Biochemist: One glutamate, on a helix of this bacterial macro domain-containing protein, hydrogen-bonds to the backbone of our antibody Fv.

The target sequence: MKYKIIQDDVFNHKDCYYAHCISRDYALGAGIAVEFNRRYNMKKILIELSKEKPETLKEKCIEVDNVFNLITKDRYWQIPSYKSLEESLIEMREKISENKNIKRLVMPKIGCGLDRLSWDKVEPMIKDIFKDLDIEIVVCYL

The starting Fv: VH: QVQLVQSGAEVKKPGASVKVSCKASGYIPNSIKFHWVRQAPGQGLEWMGYIKLKSGDTKYNEKFKGKATMTSDTSASTAYMELSSLRSDDTAVYYCARPTAVYTRALKYWGQGTTVTVSS VL: DIVMTQSPSTLSASVGDRVTITCKASQSIDDELAWYQQKPGKAPKLLISDASTLQSGVPSRFSGSGSGTEFTLTISSLQPDDFATYFCQQALIDSLTFGQGTKLEIK

Here is the predicted structure of the unmutated complex.
Amino acid sequence: MKYKIIQDDVFNHKDCYYAHCISRDYALGAGIAVEFNRRYNMKKILIELSKEKPETLKEKCIEVDNVFNLITKDRYWQIPSYKSLEESLIEMREKISENKNIKRLVMPKIGCGLDRLSWDKVEPMIKDIFKDLDIEIVVCYL
Amino acid sequence: QVQLVQSGAEVKKPGASVKVSCKASGYIPNSIKFHWVRQAPGQGLEWMGYIKLKSGDTKYNEKFKGKATMTSDTSASTAYMELSSLRSDDTAVYYCARPTAVYTRALKYWGQGTTVTVSS
Amino acid sequence: DIVMTQSPSTLSASVGDRVTITCKASQSIDDELAWYQQKPGKAPKLLISDASTLQSGVPSRFSGSGSGTEFTLTISSLQPDDFATYFCQQALIDSLTFGQGTKLEIK
Repeated sequence: MKYKIIQDDVFNHKDCYYAHCISRDYALGAGIAVEFNRRYNMKKILIELSKEKPETLKEKCIEVDNVFNLITKDRYWQIPSYKSLEESLIEMREKISENKNIKRLVMPKIGCGLDRLSWDKVEPMIKDIFKDLDIEIVVCYL
Repeated sequence: QVQLVQSGAEVKKPGASVKVSCKASGYIPNSIKFHWVRQAPGQGLEWMGYIKLKSGDTKYNEKFKGKATMTSDTSASTAYMELSSLRSDDTAVYYCARPTAVYTRALKYWGQGTTVTVSS
Repeated sequence: DIVMTQSPSTLSASVGDRVTITCKASQSIDDELAWYQQKPGKAPKLLISDASTLQSGVPSRFSGSGSGTEFTLTISSLQPDDFATYFCQQALIDSLTFGQGTKLEIK
């Protein structure tokens, strides 16, 4: 695994997969999730997917195109736990391990800011979970 | 795939010792706890303790302090539990198990169990 | 220690029946409860975590509910494969504790 953290916009990076955190109610009404919804029509896709495949409602990582939607809380107003973030990240790891074409994963400082988790705990969690995979992880902050 | 494979069945005499192994494969988080759970014949599940494979940190159920000693070999991805001064009531199946993640305590992954029989 | 108490200890039922098993914690454990199924000679299998979250590959006839101190496992329409012993486990603290088990037998 290669890892870097840089001051940049997530969307300046192309030919990659993206990851971001959302709630199970598919609100996508704040933070970077607004941009993922605008660019991908993500909320509508997630809602239709849950109707077609109800088992999706139990998944903690939902892949749509080149975007991993990490389900870290049930409702948009809640704060995620380190437990829920870790569980969603491990599901993402399993999806990446099954697809060797995924070489770059680009994300913001997930779980931080509005979600109030400490990057001092989240960064080591990310590094540990993906340590044995052949990928580059780029964390962007503004 | 996460898998836990335990050492084979053991038959021991009272007073002997036994060392059970649990080899883990797949993704192993640095701080993941490997739990040991015993089940005496016809009985329920009883938690014995855990070990963190990489740090060697342990926590024991008070009932098994002095009976059980948990160790690990990080290079072999293997957890061990040694039972000393065996008695007939130590006859049980001994399981190793771990959760999916560091912050969870539901035990998703179980070894197949190691039967230890203590008889004269 | 958090004591987990299951009821009943043994339950006889027929294929197609609705079955409910109860688990009570000696103190609040929020939703931090797991349910396991165990067949003779096999390791326990995790069915439900966080009181109600069904594990992948577990049939939808299994469901869990409850929070705080009282929890239930429900099998909506019993199948032959469901005859086993069921255990609850508190997942709140590292000193894990299990209920004594409920043996579900064919009537």

Numbering runs sequentially along each chain. What surrounds that glutamate?

Structural biologist: Every structure and outcome here is computed, not measured. The glutamate is target E86, which meets CDR-H3 at VH V102 and Y103. CDR-H1 lies against target I90, R93, D128, I129 and K131, while VL E32 and D50 form salt bridges with target K83. The best design so far serves as the baseline for each variant.

Biochemist: VH Y27, in CDR-H1, rests against target I90, R93, D128 and I129 and hydrogen-bonds to the I129 backbone. What does Y27F do?

Structural biologist: It is predicted to stabilize the complex greatly, and it becomes the baseline. The ring stays against target R93 and I129, without the hydrogen bond. Perhaps that bond does not repay the cost of stripping water from the hydroxyl.

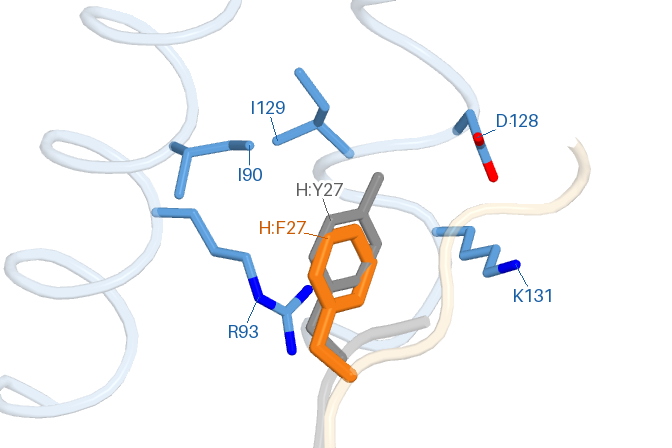
VH Y27F, with the old side chain gray, the new one orange and target residues, including R93 and I129, blue. The close-ups each come from a single predicted structure, whose polar contacts are dashed; the discussion ignores those that don't recur across predictions.

Biochemist: VH P29 only grazes target D128 and K131. How about P29N?

Structural biologist: By the model, that variant is far less likely to bind. Asparagine sits against target D128, and a like-charge pairing of VH K54 with target K131 disappears, so the contacts don't explain the loss. Proline's rigidity may help shape the loop.

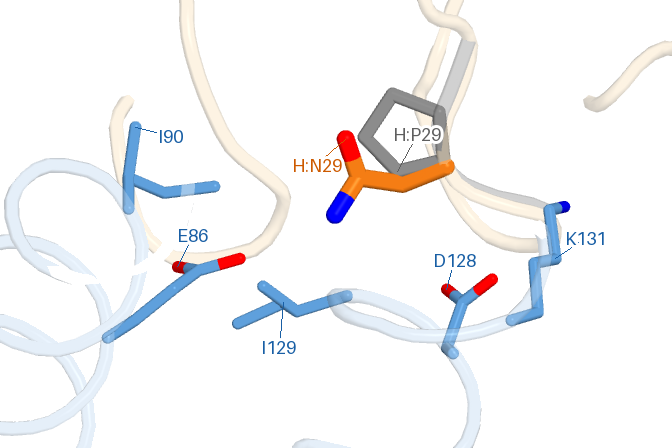
VH P29N, with target D128, I129 and K131.

Biochemist: VH N30 nestles against target D128 and hydrogen-bonds to both D128 and K131. What happens with N30Y?

Structural biologist: Strong destabilization is predicted, and the Fv cannot be placed reliably. A bulky ring probably cannot reproduce the small amide's hydrogen bonds.

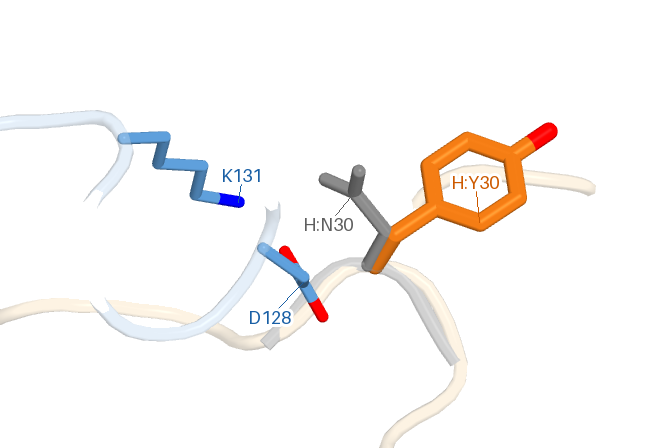
VH N30Y superimposed on the baseline pose, near target D128 and K131.

Biochemist: Take VH F27Y+N30S+K108D. F27 touches target R93 and I129, N30 has those hydrogen bonds, and K108, in CDR-H3, makes no lasting contact.

Structural biologist: Binding becomes much less likely in the model. VH Y27 keeps the ring contacts, and VH S30 still bonds to target D128 but no longer to K131. VH D108 stays uninvolved, and VH K54 again parts from target K131. The hydroxyl and the missing bond are plausible costs, though their shares are unclear.

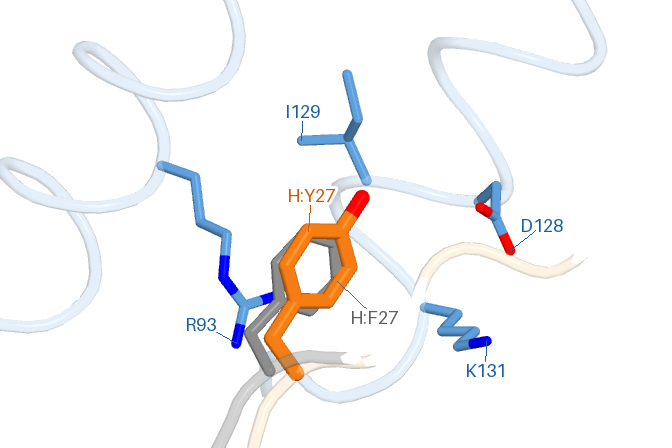
The VH F27Y mutation, with target R93, D128, I129 and K131.

Biochemist: And VH F27D alone, replacing the ring beside target R93 and I129 with an acid?

Structural biologist: It is predicted to destabilize the complex severely, and no dependable binding geometry emerges. Aspartate could in principle pair with the arginine, but it likely covers the isoleucine poorly and is costly to bury.

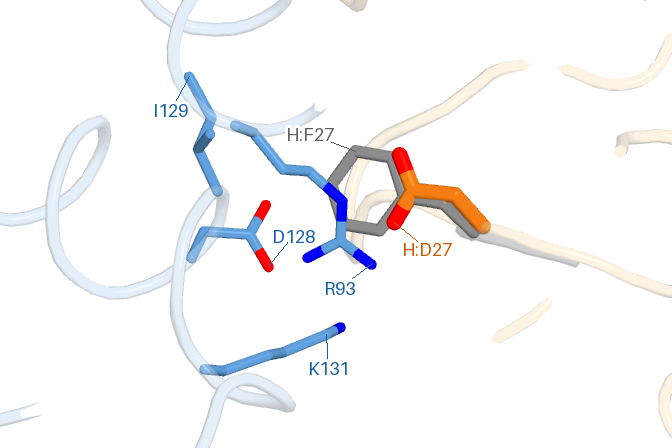
VH F27D overlaid on the baseline pose, beside target R93 and I129.

Biochemist: VH F27V+A101N+V102H changes that ring along with CDR-H3, where A101 leans on target E86 and V102 bonds to it through the backbone. The result?

Structural biologist: A large predicted destabilization, with the new contacts uncertain. Valine may be too short to replace the ring, and the larger CDR-H3 residues may crowd target E86, but I can't separate those effects.

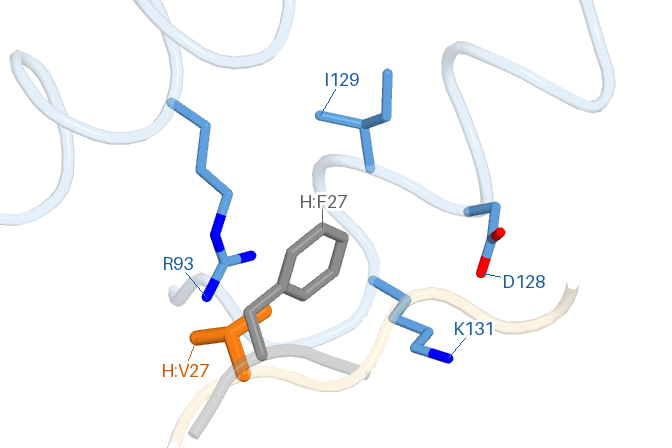
The VH F27V mutation on the baseline pose, with target R93 and I129.

Biochemist: VH Y103 lies against target Y82, K83, E86 and M125, with its backbone bonded to E86. What about Y103W?

Structural biologist: The model rates it far less likely to bind and finds no convincing placement. The larger indole presumably fits this space poorly, which could also disturb the backbone bond.

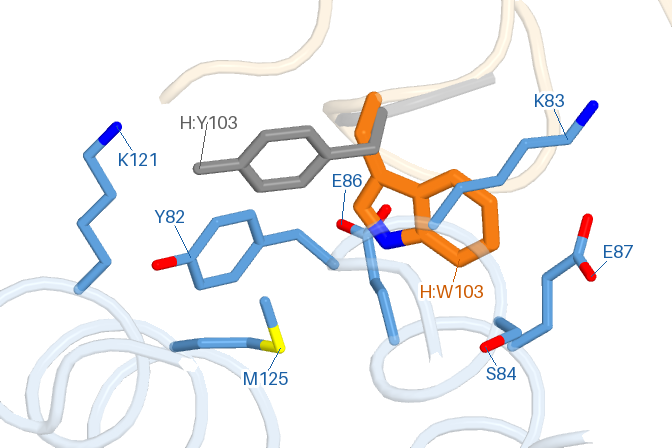
VH Y103W superimposed on the baseline pose, among target Y82, K83, E86 and M125.

Biochemist: VH S31, in CDR-H1, just brushes target D128. How does S31Y fare?

Structural biologist: The complex is predicted to be much less stable. Without a trustworthy pose, contacts offer no explanation, though the ring might crowd neighbouring VH N30.

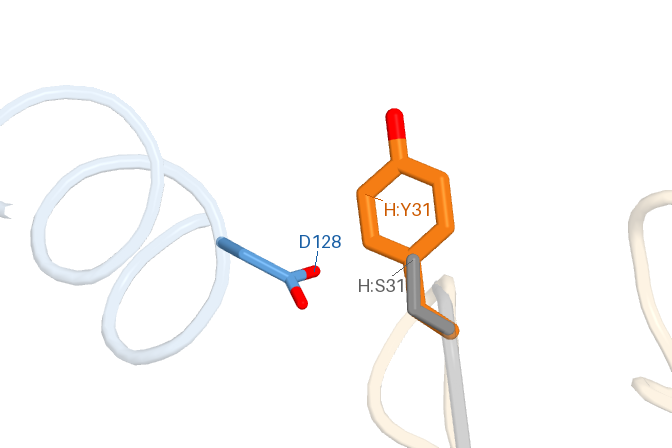
VH S31Y overlaid on the baseline pose, with target D128.

Biochemist: Consider VH F27R+A101Y with VL D50G. F27 meets target R93 and I129, and A101 meets target E86. D50, in CDR-L2, pairs with target K83 but sits near the like-charged E87.

Structural biologist: This variant is far less likely to bind, by the model, and its interface is unresolved. Repulsion from target R93, crowding at target E86 and the loss of a salt bridge could each contribute.

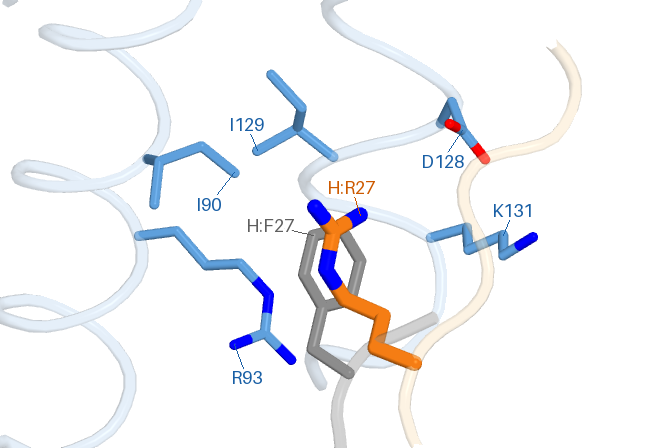
The VH F27R mutation, with target I90, R93 and I129.

Biochemist: What of VH F27Y+K54D+T100G? Besides the ring on target R93 and I129, it changes a CDR-H2 lysine near target K131 and a CDR-H3 threonine that skims target I90.

Structural biologist: Predicted stability falls sharply, and the model settles on no clear arrangement. The charge reversal looks sensible on paper, but any benefit may be outweighed by the restored hydroxyl or a looser CDR-H3.

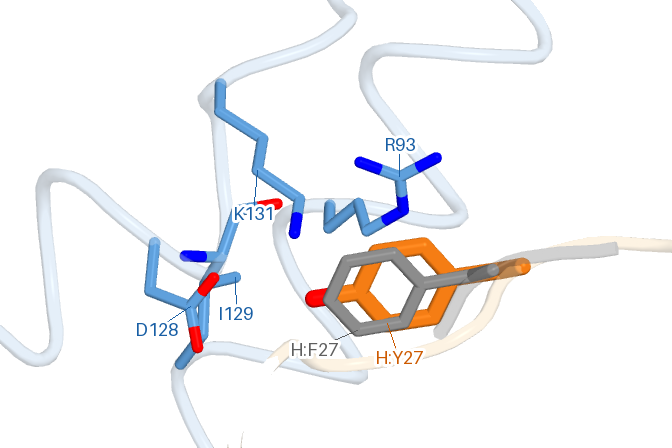
The VH F27Y mutation on the baseline pose, near target R93, I129 and K131.

Biochemist: VH I28 uses its backbone to hydrogen-bond to target K131. Does I28R matter?

Structural biologist: It is predicted to destabilize the complex heavily, leaving the pose in doubt. Arginine has the same backbone, but its positive charge is probably unwelcome so near target K131.

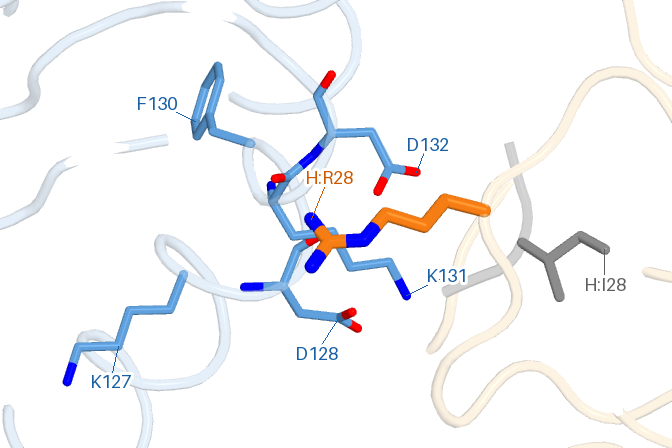
VH I28R superimposed on the baseline pose, with target K127, K131 and D132.

Biochemist: How about VH A101I+Y103G+T104H? A101 contacts target E86, Y103 spans target Y82, K83, E86 and M125, and T104 rests on target K83 and E87.

Structural biologist: The modelled chance of binding drops steeply, and no new contacts can be assigned. Removing the tyrosine ring likely sacrifices much packing, although either enlarged neighbour could also be responsible.

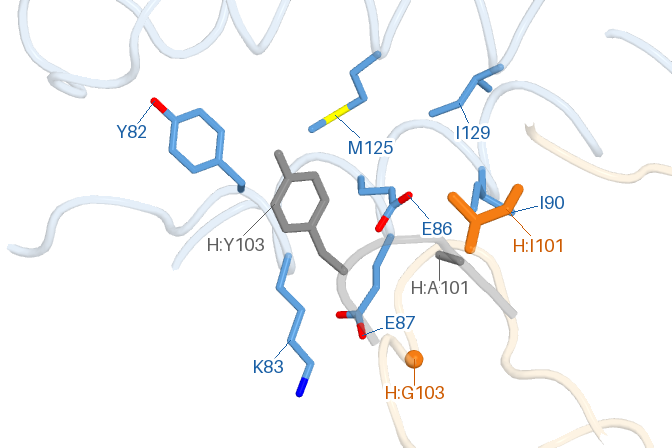
VH A101I+Y103G overlaid on the baseline pose, with target Y82, K83, E86 and M125.

Biochemist: And VH A101G, removing the methyl that lies against target E86?

Structural biologist: That is predicted to stabilize the complex, so it joins VH Y27F in the baseline. Glycine only grazes target E86 and I90, but VH T100 now settles against I90. Less bulk, or more backbone freedom, may let the loop sit closer to the helix.

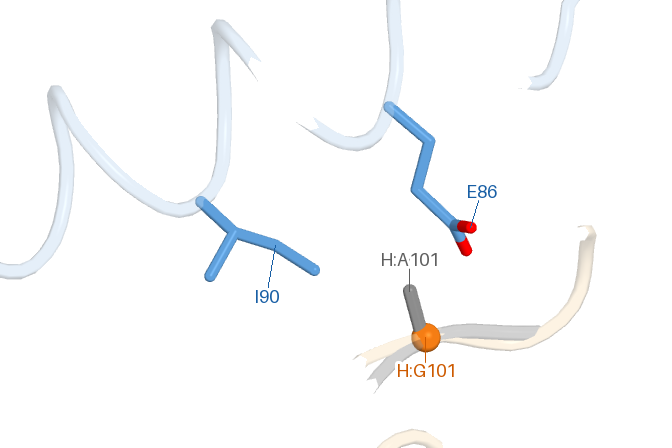
VH A101G, with target E86 and I90.

Biochemist: In this baseline, VH S31 brushes target D128, VH T100 touches target I90, and VH T104 touches target K83 and E87. What does S31E+T100L+T104S do?

Structural biologist: The variant is more likely to bind, by the model, and all three mutations carry forward. VH L100 reaches both target E87 and I90, VH S104 lightly touches target K83, E86 and E87, and VH E31 has no persistent contact. Leucine's broader packing is a plausible cause, but no variant isolates it.

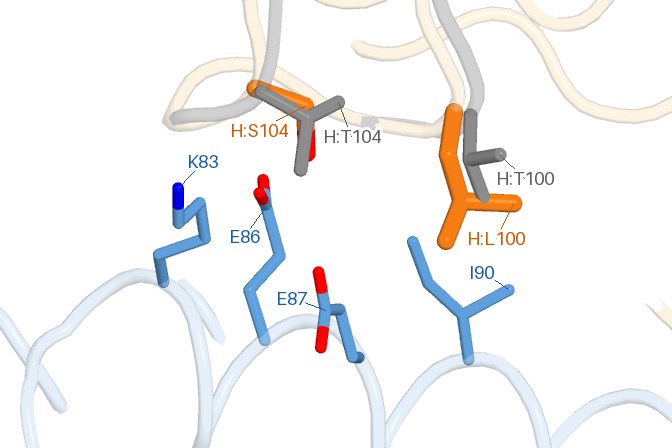
VH T100L+T104S, with target K83, E86, E87 and I90.

Biochemist: Which design ranks highest overall?

Structural biologist: VH Y27F+S31E+T100L+A101G+T104S, with VL unchanged. Its interface is confidently modelled, and it is predicted to be far more likely to bind than the start.

Its sequence: VH: QVQLVQSGAEVKKPGASVKVSCKASGFIPNEIKFHWVRQAPGQGLEWMGYIKLKSGDTKYNEKFKGKATMTSDTSASTAYMELSSLRSDDTAVYYCARPLGVYSRALKYWGQGTTVTVSS VL: DIVMTQSPSTLSASVGDRVTITCKASQSIDDELAWYQQKPGKAPKLLISDASTLQSGVPSRFSGSGSGTEFTLTISSLQPDDFATYFCQQALIDSLTFGQGTKLEIK

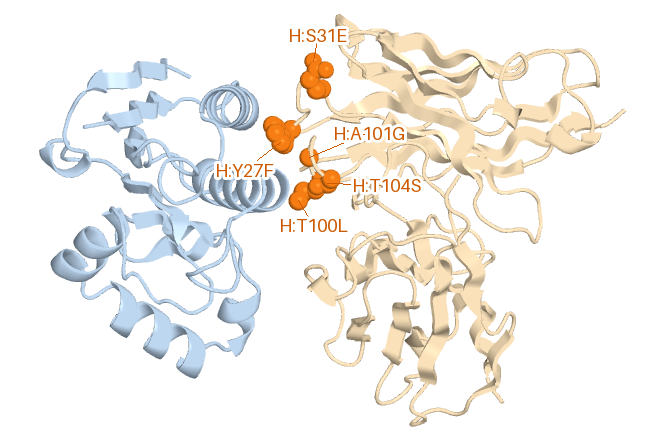
The whole final complex, with the target pale blue, the Fv pale orange and side chains that differ from the start as orange spheres.

Biochemist: So what does this target want from a binder?

Structural biologist: In CDR-H1, the predictions favor phenylalanine at VH 27 against target I90, R93 and I129, isoleucine and proline at VH 28 and 29, and asparagine at VH 30 bonding to target D128 and K131.

In CDR-H3, they favor glycine at VH 101, backbone bonds from VH 102 and 103 to target E86, and tyrosine at VH 103 reaching target Y82, K83 and M125. The best design also has leucine at VH 100 on target E87 and I90, and acids at VL 32 and 50 paired with target K83, though their separate contributions are untested.

They argue against a hydroxyl or an acid at VH 27, arginine at VH 28, asparagine at VH 29, tyrosine at VH 30 or 31, and tryptophan at VH 103. Larger residues at VH 101 also look unfavorable, but appear only alongside other mutations.